# Fitting an antibody to the helices and loop of uS15c

The surface this binder covers on small ribosomal subunit protein uS15c consists mainly of two helical stretches and the short loop joining them. Charged side chains sit among leucines and aromatic rings. The binder is an antibody Fv, made of heavy (HC) and light (LC) variable domains.

Target sequence: MIKNLSVRPSLIPREQRGSVESQVCYLTGRIKRLTEHLDLHGRDYSSQRGLWKIVGKRKRLLIYLFKKDRLRYKSLIGQLDMRGPR

Starting design: VH: QVQLVQSGAEVRKPGASVTVSCKTSGYTFTDYAKVWVRQAPGQGLEWMGVIGPLIGTSYFAQKFKGRVTLTRDTSTSTVFMELSSLRSDDTAIYYCARKERVIRAGTLLYVIDFWGQGTLVTVSS VL: DIVMTQSPLSLPVTPGEAASISCRSSQSLQDINGINLLDWYLQKPGQSPQLLIYLASNRHTGVPHRFSGSGSGTEFTLKISRVEAEDVGVYYCMQSYGDPTFGQGTKVEIK

Modelled complex:
């Protein structure tokens, strides 16, 4: 599903319900693809930096959602299968 | 328990192709790349290539480019290695193995931590 | 390709003695952060290789503490402080700095 989606850049109004979950899902797809690239090309340090930047962005969005709505946070984490530390 | 179970031994004539399967269990298939390594009789280990299970991108040792194809089936948690245009010096045990991620100094690194049981491929006329 | 050279190629030992296996690479295996991309494997008779040591000095889960790895750059050593009968087999170093390559192997056996 995510591999075949064409995502247009757009400015989504801040605090709109669902926009945080949408960004987290989008970033999670990018993280997965970039991680697979690095499994094959581990010395691509530009991509290493890119990975950690988007991981950081996703983390900040998840912290925001956790503070704003614990039930939406738990639902999103379950949907993304992000339980437990790595 | 992490397991990688490979298909059985194969015999082929020169010029033919062979496919070895590697079925995995005990972990989330799409989280780990799979590598292929072979070992000719009485010889050491030789890395062949790697496949990413989510997208299916492959990367091969130069020696095998053009003769090796790696594929996967996420619904069965299985990876496949096909070697074509077989020669007698392709006689070897072929191993699949799991590539685990390790983070050090902010860098994503990896190690090969679990191996399949190996598959003997014999190429003889 | 990076050439990995092991010595000795054959190492007969008496149980309880220490063993030392050397691995030399044709170029430095240190990455941009100074991490040595060198792993050690054991292949016991009739078995698949198993990971012992990763990134030069880290023991893999379940590996006995009698195994230790050291070294940096181009020279690496695997030590077994007290060899046991179950430690027999062929030991390989492998680099992952470039396209992976293995040493020739060191056969450890009980004499």
């Amino acid at each position: 599903m995510i591999k075949n989606l064409s995502v247009r850049p757009s400015l989504i109004p801040r605090e709109q319900r669902g926009s945080v979950e949408s960004q987290v899902c989008y970033l999670t797809g990018r993280i997965k693809r970039l991680t697979e690239h690095l499994d094959l090309h581990g010395r691509d340090y530009s991509s290493q930096r890119g990975l950690w930047k988007i991981v950081g962005k996703r983390k900040r969005l998840l912290i925001y959602l956790f503070k704003k709505d614990r039930l939406r946070y738990k639902s999103l984490i379950g949907q993304l299968d992000m339980r437990g530390p790595r | 328990q992490v397991q990688l179970v490979q298909s059985g031994a194969e015999v082929r004539k020169p010029g033919a192709s062979v496919t070895v399967s590697c079925k995995t269990s005990g972990y989330t298939f799409t989280d780990y790349a799979k590598v292929w390594v072979r070992q000719a009789p009485g010889q050491g280990l030789e890395w062949m290539g790697v496949i990413g299970p989510l997208i299916g991108t492959s990367y091969f040792a130069q020696k095998f480019k053009g003769r090796v194809t790696l594929t996967r089936d996420t619904s069965t948690s299985t990876v496949f290695m096909e070697l074509s245009s077989l020669r007698s010096d392709d006689t070897a045990i072929y191993y699949c193995a799991r590539k685990e991620r390790v983070i050090r100094a902010g860098t994503l690194l990896y190690v090969i931590d679990f191996w399949g049981q190996g598959t003997l491929v014999t190429v003889s006329s | 390709d990076i050439v990995m050279t092991q010595s000795p190629l054959s190492l007969p030992v008496t149980p309880g003695e220490a063993a030392s296996i050397s691995c030399r690479s044709s170029q430095s295996l240190q990455d941009i952060n100074g991490i040595n991309l060198l792993d050690w494997y054991l292949q016991k008779p009739g078995q698949s290789p198993q990971l012992l040591i990763y990134l030069a000095s880290n023991r893999h889960t379940g590996v006995p503490h009698r195994f230790s790895g050291s070294g940096s750059g181009t020279e690496f050593t695997l030590k077994i402080s007290r060899v046991e009968a179950e430690d027999v087999g062929v030991y390989y170093c492998m680099q992952s700095y470039g396209d992976p390559t293995f040493g020739q192997g060191t056969k450890v056996e009980i004499k």

Every structure and binding outcome here is computed, and none comes from measurement. Binder residues carry HC or LC, while residues without a prefix belong to the target. Numbering runs sequentially along each chain and follows no antibody scheme.

In the starting model, CDR-H2 lies against K32, R33, E36 and L40 on the first helix. CDR-H3 reaches from T35 and D39 across to Q48 and W52, and the light chain meets R43 and Y45. Each round starts from the best design so far, and only improvements are carried forward.

## CDR-H2 beside E36 and L40

Round 1. HC G52 makes only glancing contact with E36 and L40. Does HC G52S favour binding or disfavour it?

Prediction: Disfavours it, strongly. The model no longer places the binder reliably, so the serine's contacts are unknown. There may be little room for a side chain here, or the loop may need a backbone shape that glycine adopts most easily.

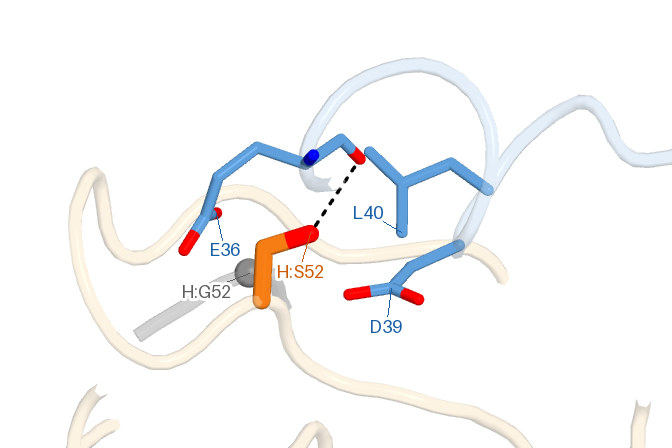
HC G52S near E36, D39 and L40, with the old side chain in gray, the new one in orange and target residues in blue. Only one of the repeated predictions is pictured each time, with dashes for its possible hydrogen bonds; some don't hold up in repeat predictions, and the text doesn't count them.

Round 2. HC D31 in CDR-H1 has no steady target contact, HC G52 grazes E36 and L40, and HC P53 grazes E36. Are HC D31L, HC G52R and HC P53N worth making together?

Prediction: Probably not; binding is predicted to fall sharply. No dependable pose emerges. A bulky arginine in place of the glycine is a plausible cause, but the three substitutions cannot be separated.

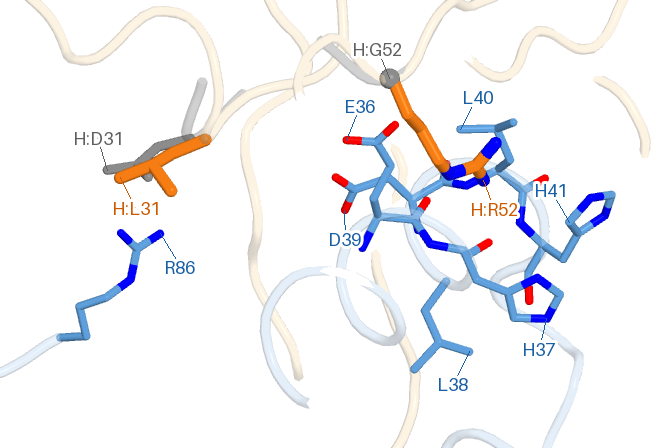
HC G52R and HC D31L laid onto the earlier pose, with E36 through H41 and R86.

Round 3. HC G52 still sits at the edge of E36 and L40. Is binding better after HC G52E, or not?

Prediction: Not better. It is far worse, and the pose is again uncertain. Glutamate could be repelled by E36, but neutral serine also fares badly, so the loss of glycine is the simpler explanation.

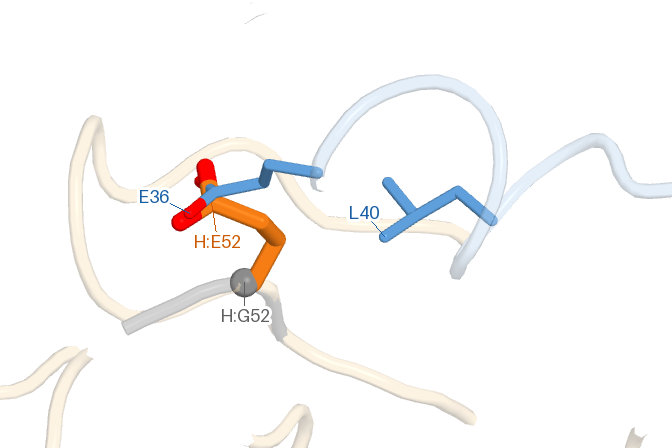
HC G52E laid onto the earlier pose, with E36 and L40.

## The heavy chain's backbone contacts

Round 4. HC L108 in CDR-H3 makes a backbone hydrogen bond to Q48. Does HC L108N favour binding or disfavour it?

Prediction: Disfavours it. The binder's position becomes unclear. Asparagine could offer the same backbone bond, which suggests that leucine's nonpolar side chain helps seat the loop.

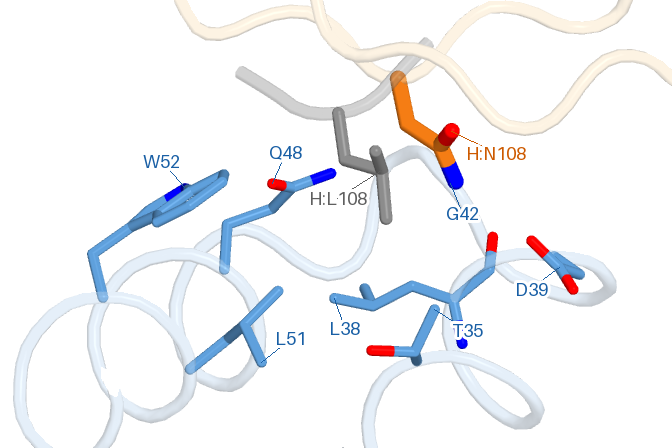
HC L108N laid onto the earlier pose, with target residues including L38, Q48, L51 and W52.

Round 5. Nearby, HC G106 makes a backbone hydrogen bond to W52. Is HC G106V worth making?

Prediction: Not for binding; little change is expected. Valine keeps the bond, and HC L108 now rests against W52. This glycine position seems to have room for a side chain without profiting from one.

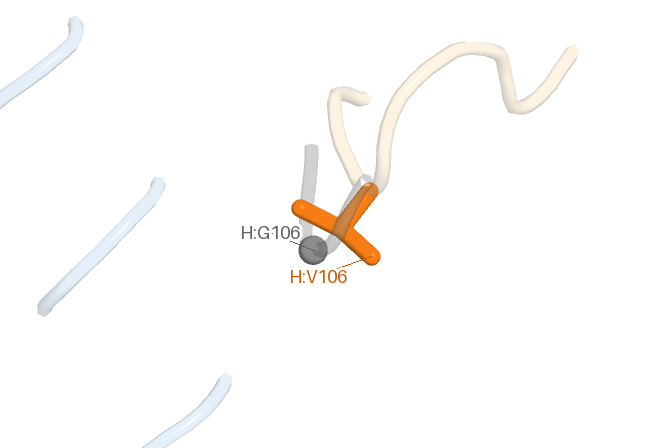
HC G106V, with no target residue close enough to be drawn.

Round 6. HC G56 in CDR-H2 bonds to E36 through its backbone. Is binding better after HC G56L, or not?

Prediction: No, it is worse, and there is no trustworthy pose to inspect. Glycine often allows tight turns, so leucine may distort the stretch of backbone that holds E36.

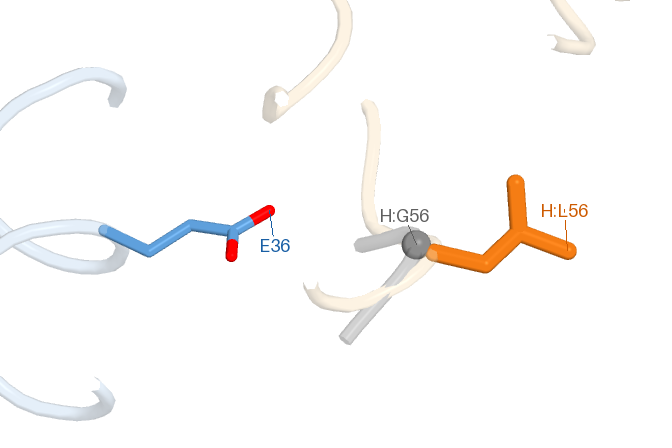
HC G56L beside E36.

## Around R43, Y45 and E36

Round 7. LC L37 in CDR-L1 makes no consistent contact with the target. Does LC L37F favour binding or disfavour it?

Prediction: Favours it, and the substitution is kept. Phenylalanine lies against R43, probably because its ring reaches farther and offers a flat face suited to arginine. LC D31 gains packing and a hydrogen bond with Y45, and HC A33 gains a backbone bond to D39. The HC G56 bond to E36 and the HC R101 contact with T35 are lost.

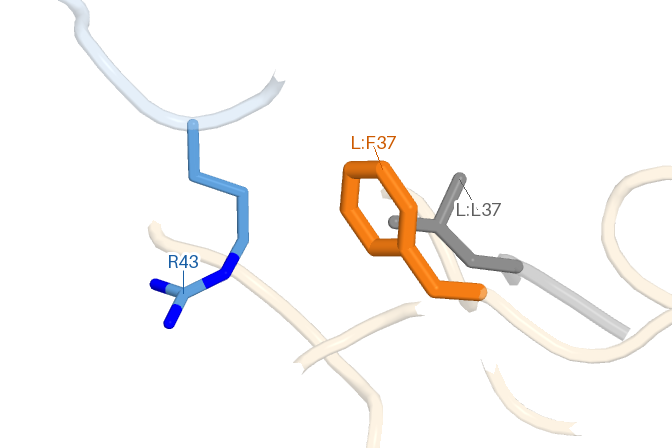
LC L37F beside R43.

Round 8. HC L109 in CDR-H3 just brushes G42. Is HC L109M worth making?

Prediction: Not for binding, which is expected to stay about level. Methionine brushes Y45 instead, and the pose shifts. HC G56 and HC T57 gain bonds to E36, while D39 loses its bond to HC A33 and a salt bridge to HC K99. These changes may offset each other.

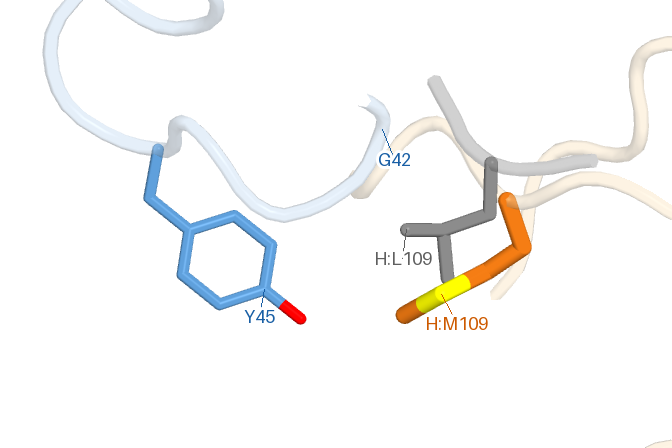
HC L109M with G42 and Y45.

Round 9. HC I55 in CDR-H2 lies against R33 and E36, and its backbone bonds to E36. Is binding better after HC I55T, or not?

Prediction: Better, yes, and it joins LC L37F in the best design so far. Threonine gives up R33 but keeps both kinds of contact with E36 and adds a side-chain hydrogen bond to it. A hydroxyl probably suits this carboxylate better than isoleucine's hydrocarbon does.

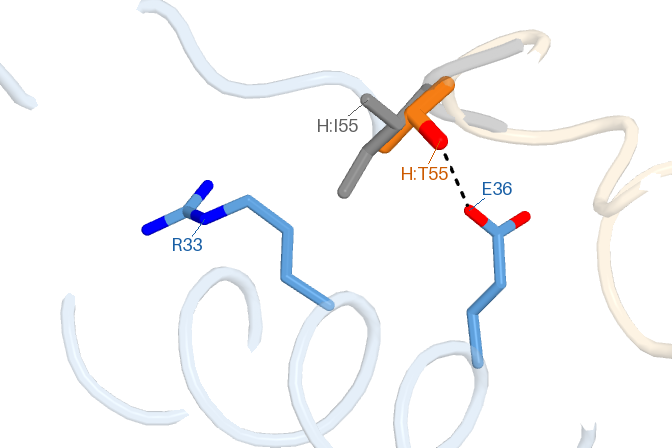
HC I55T with R33 and E36.

Round 10. LC I32 in CDR-L1 rests on Y45. Does LC I32K favour binding or disfavour it?

Prediction: Neither, it seems. Lysine still rests on Y45, though its positive charge comes close to that of R49. Its flexible carbon chain may stand in for isoleucine while limiting the repulsion.

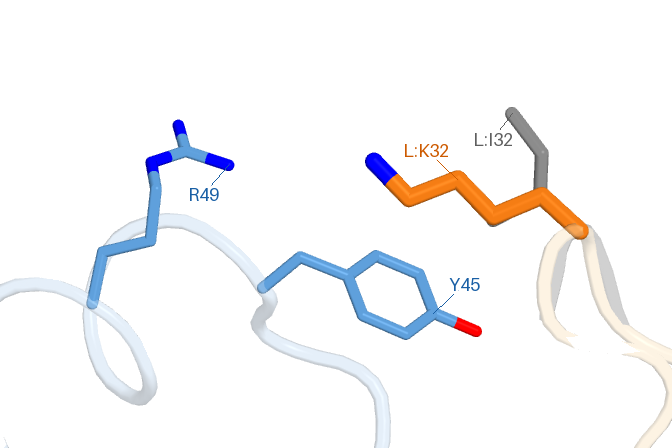
LC I32K with Y45 and R49.

Round 11. HC T107 in CDR-H3 sits against Q48. Is HC T107L worth making?

Prediction: Not for binding; no real change is expected. Leucine reaches Y45 as well as Q48, but the wider contact apparently adds little, and the best design so far stays as it is.

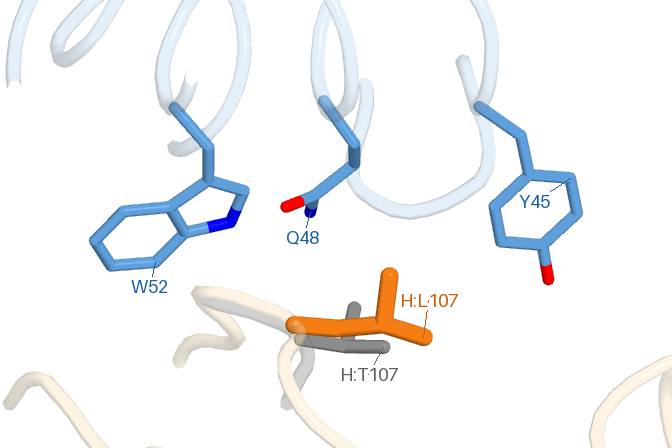
HC T107L with Y45, Q48 and W52.

## The loops across the two helices

Round 12. HC D31 lightly touches K32 and D39, HC Y32 skims D39, and HC L109 skims G42. Is binding better after HC D31S, HC Y32A and HC L109Q together, or not?

Prediction: No, it is worse. The serine only grazes D39, the alanine has no steady contact, and the glutamine hydrogen-bonds to Y45. Despite gains that include an HC R101 salt bridge to D39, HC A33 loses its hold on D39 and HC L54 leaves R33. Trimming CDR-H1 may loosen the fit, though no single substitution can be blamed.

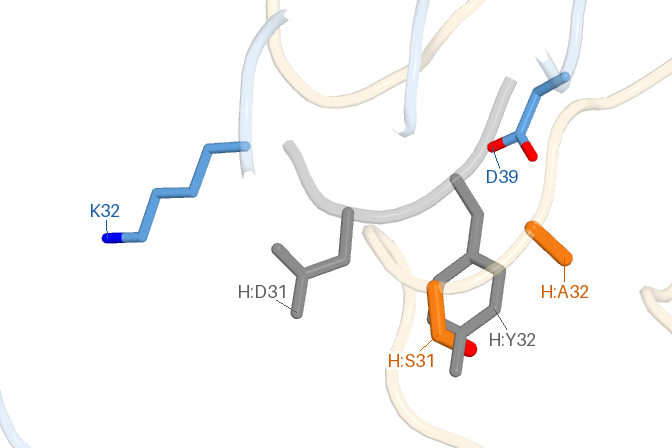
HC D31S and HC Y32A with K32 and D39.

Round 13. HC G52 remains in faint contact with E36 and L40. Does HC G52V favour binding or disfavour it?

Prediction: Disfavours it, by a wide margin. Valine does pack against E36 and L40, but HC L54 loses its R33 contact and its backbone bond to E36, and HC A33 stops packing against D39. The side chain seems to wedge its neighbours away from the helix, which fits the other replacements of this glycine.

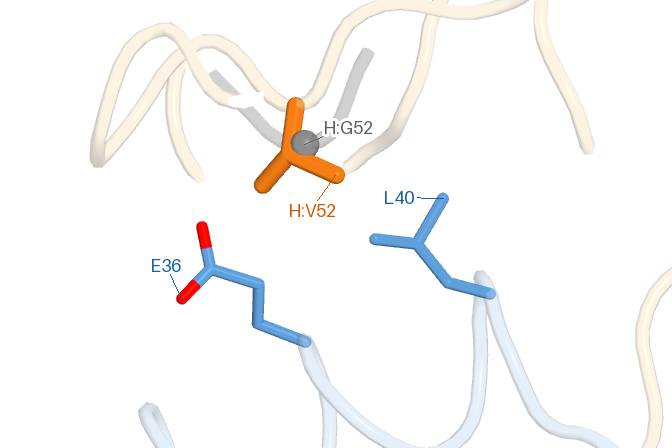
HC G52V with E36 and L40.

Round 14. HC G106 meets W52 through a backbone hydrogen bond. Is HC G106A worth making?

Prediction: Not for binding, which is modelled as much the same. Alanine preserves the bond, as valine does, presumably because it needs no particular side chain.

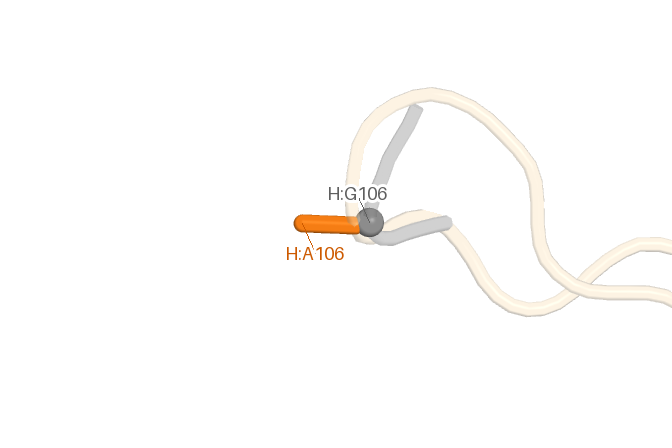
HC G106A, with no target residue near enough to show.

Round 15. HC L54 in CDR-H2 lies across K32 and R33 and makes a backbone bond to E36. Is binding better after HC L54G, or not?

Prediction: Not better. It is worse. The backbone bond survives, but the packing goes. Leucine probably helps by covering the carbon stems of these two charged residues, and glycine may also make the loop floppier.

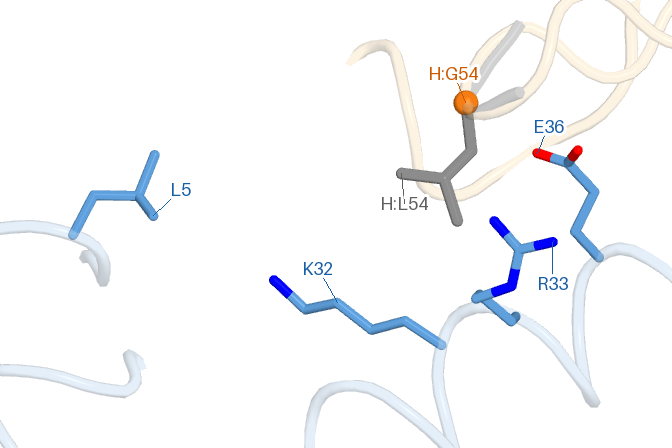
HC L54G with L5, K32, R33 and E36.

Round 16. In CDR-H3, HC K99 forms a salt bridge with D39 and bonds to its backbone, HC G106 bonds to W52, and HC T107 touches Q48. Do HC K99V, HC G106N and HC T107L together favour binding or disfavour it?

Prediction: They favour it, and all three are kept. Valine packs against D39, asparagine has no steady contact, and leucine covers Y45 and Q48. HC R101 takes up a salt bridge to D39 and touches T35, while HC L108 reaches L51. HC I103 leaves W52, and HC Y59 loses its L40 contact and its hydrogen bond to H41.

The loop may be settling into a better fit, with arginine supplying the charge that lysine did. HC T107L alone makes little difference in round 11 and the other two are not isolated, so the credit belongs to the combination.

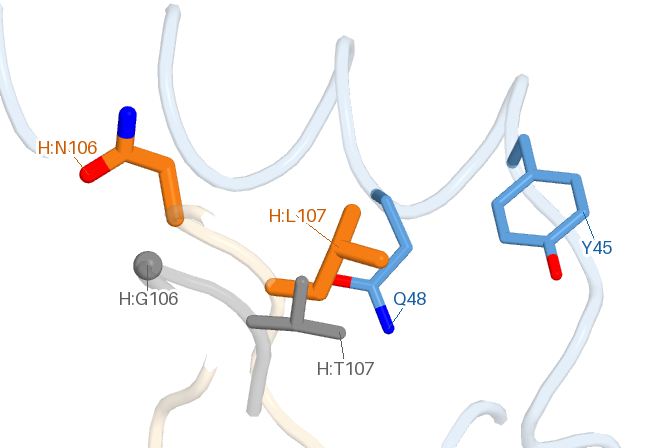
HC T107L and HC G106N with Y45 and Q48.

Round 17. LC F37 lies against R43. With CDR-H3 changed, is LC F37L worth making?

Prediction: Probably not; a large fall in binding is predicted. Leucine has no steady target contact, LC D31 loses its hydrogen bond to Y45, and HC Y110 comes away from D39 and G42. New packing by HC I103 and HC L108 does not compensate. Together with round 7, this suggests that the ring on R43 steadies the surrounding interface.

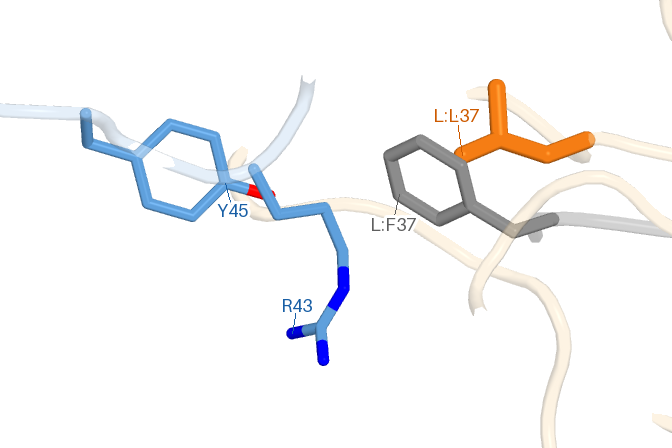
LC F37L with R43 and Y45.

Round 18. HC P53 in CDR-H2 only skims E36. Is binding better after HC P53R, or not?

Prediction: No, it is far worse. Arginine hydrogen-bonds to T35 and the backbone of K32, packs against E36 and makes a backbone bond to it. Yet HC A33 loses its bond to D39, and HC Y110 leaves D39 and G42. Proline's compact, rigid ring may do more to position the binder than the new bonds can repay.

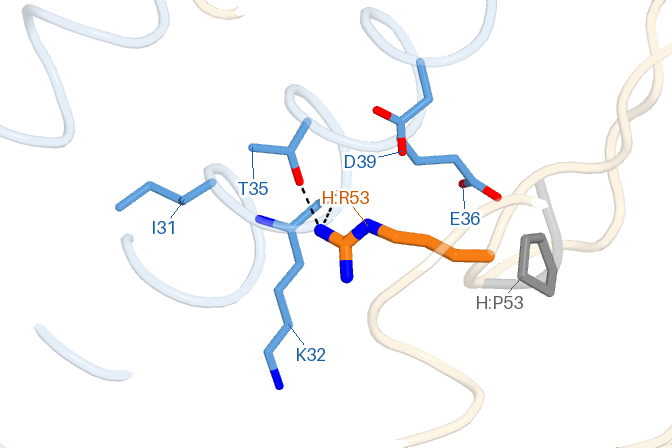
HC P53R with I31, K32, T35, E36 and D39.

## The whole interface

The best design overall comes from round 16 and carries LC L37F, HC I55T, HC K99V, HC G106N and HC T107L. It is predicted to bind far better than the starting design, and its interface is modelled with confidence.

Final design: VH: QVQLVQSGAEVRKPGASVTVSCKTSGYTFTDYAKVWVRQAPGQGLEWMGVIGPLTGTSYFAQKFKGRVTLTRDTSTSTVFMELSSLRSDDTAIYYCARVERVIRANLLLYVIDFWGQGTLVTVSS VL: DIVMTQSPLSLPVTPGEAASISCRSSQSLQDINGINFLDWYLQKPGQSPQLLIYLASNRHTGVPHRFSGSGSGTEFTLKISRVEAEDVGVYYCMQSYGDPTFGQGTKVEIK

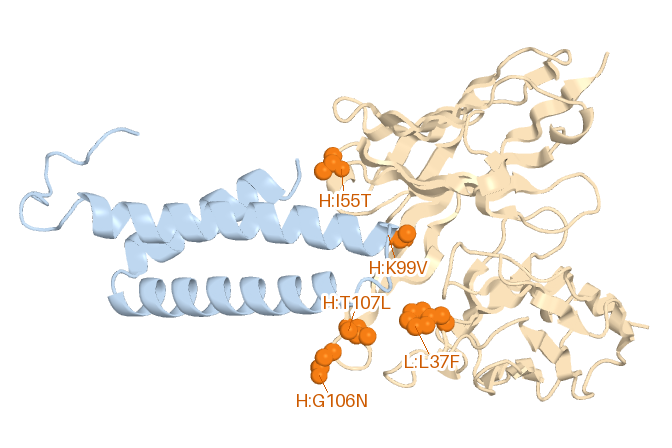
The final complex, with the target in pale blue, the binder in pale orange and the side chains that differ from the start as orange spheres.

What does this target want from a binder? At R43, the predictions favour the aromatic ring of LC F37, alongside LC Y97, with LC D31 holding nearby Y45. On the first helix, they favour nonpolar HC L54 over K32 and R33, and the small hydrogen-bond donor HC T55 at E36. HC V50 and HC T57 cover L40.

In the favoured model, D39 is enclosed by HC A33, HC V99 and HC Y110, and its charge is paired with HC R101. HC L107 and HC L108 provide nonpolar cover for Y45, Q48 and L51. The CDR-H3 substitutions behind this arrangement are supported only as a set, and the single substitutions tried at HC 106, HC 107, HC 109 and LC 32 leave predicted binding about the same.

Above all, the predictions favour keeping HC G52 and HC P53. They also argue against adding bulk at HC G56, removing the side chain of HC L54 or making HC L108 polar. A residue that hardly touches this target may still position those that do, so avoid gaining a contact at the cost of its neighbours' hold on E36 and D39.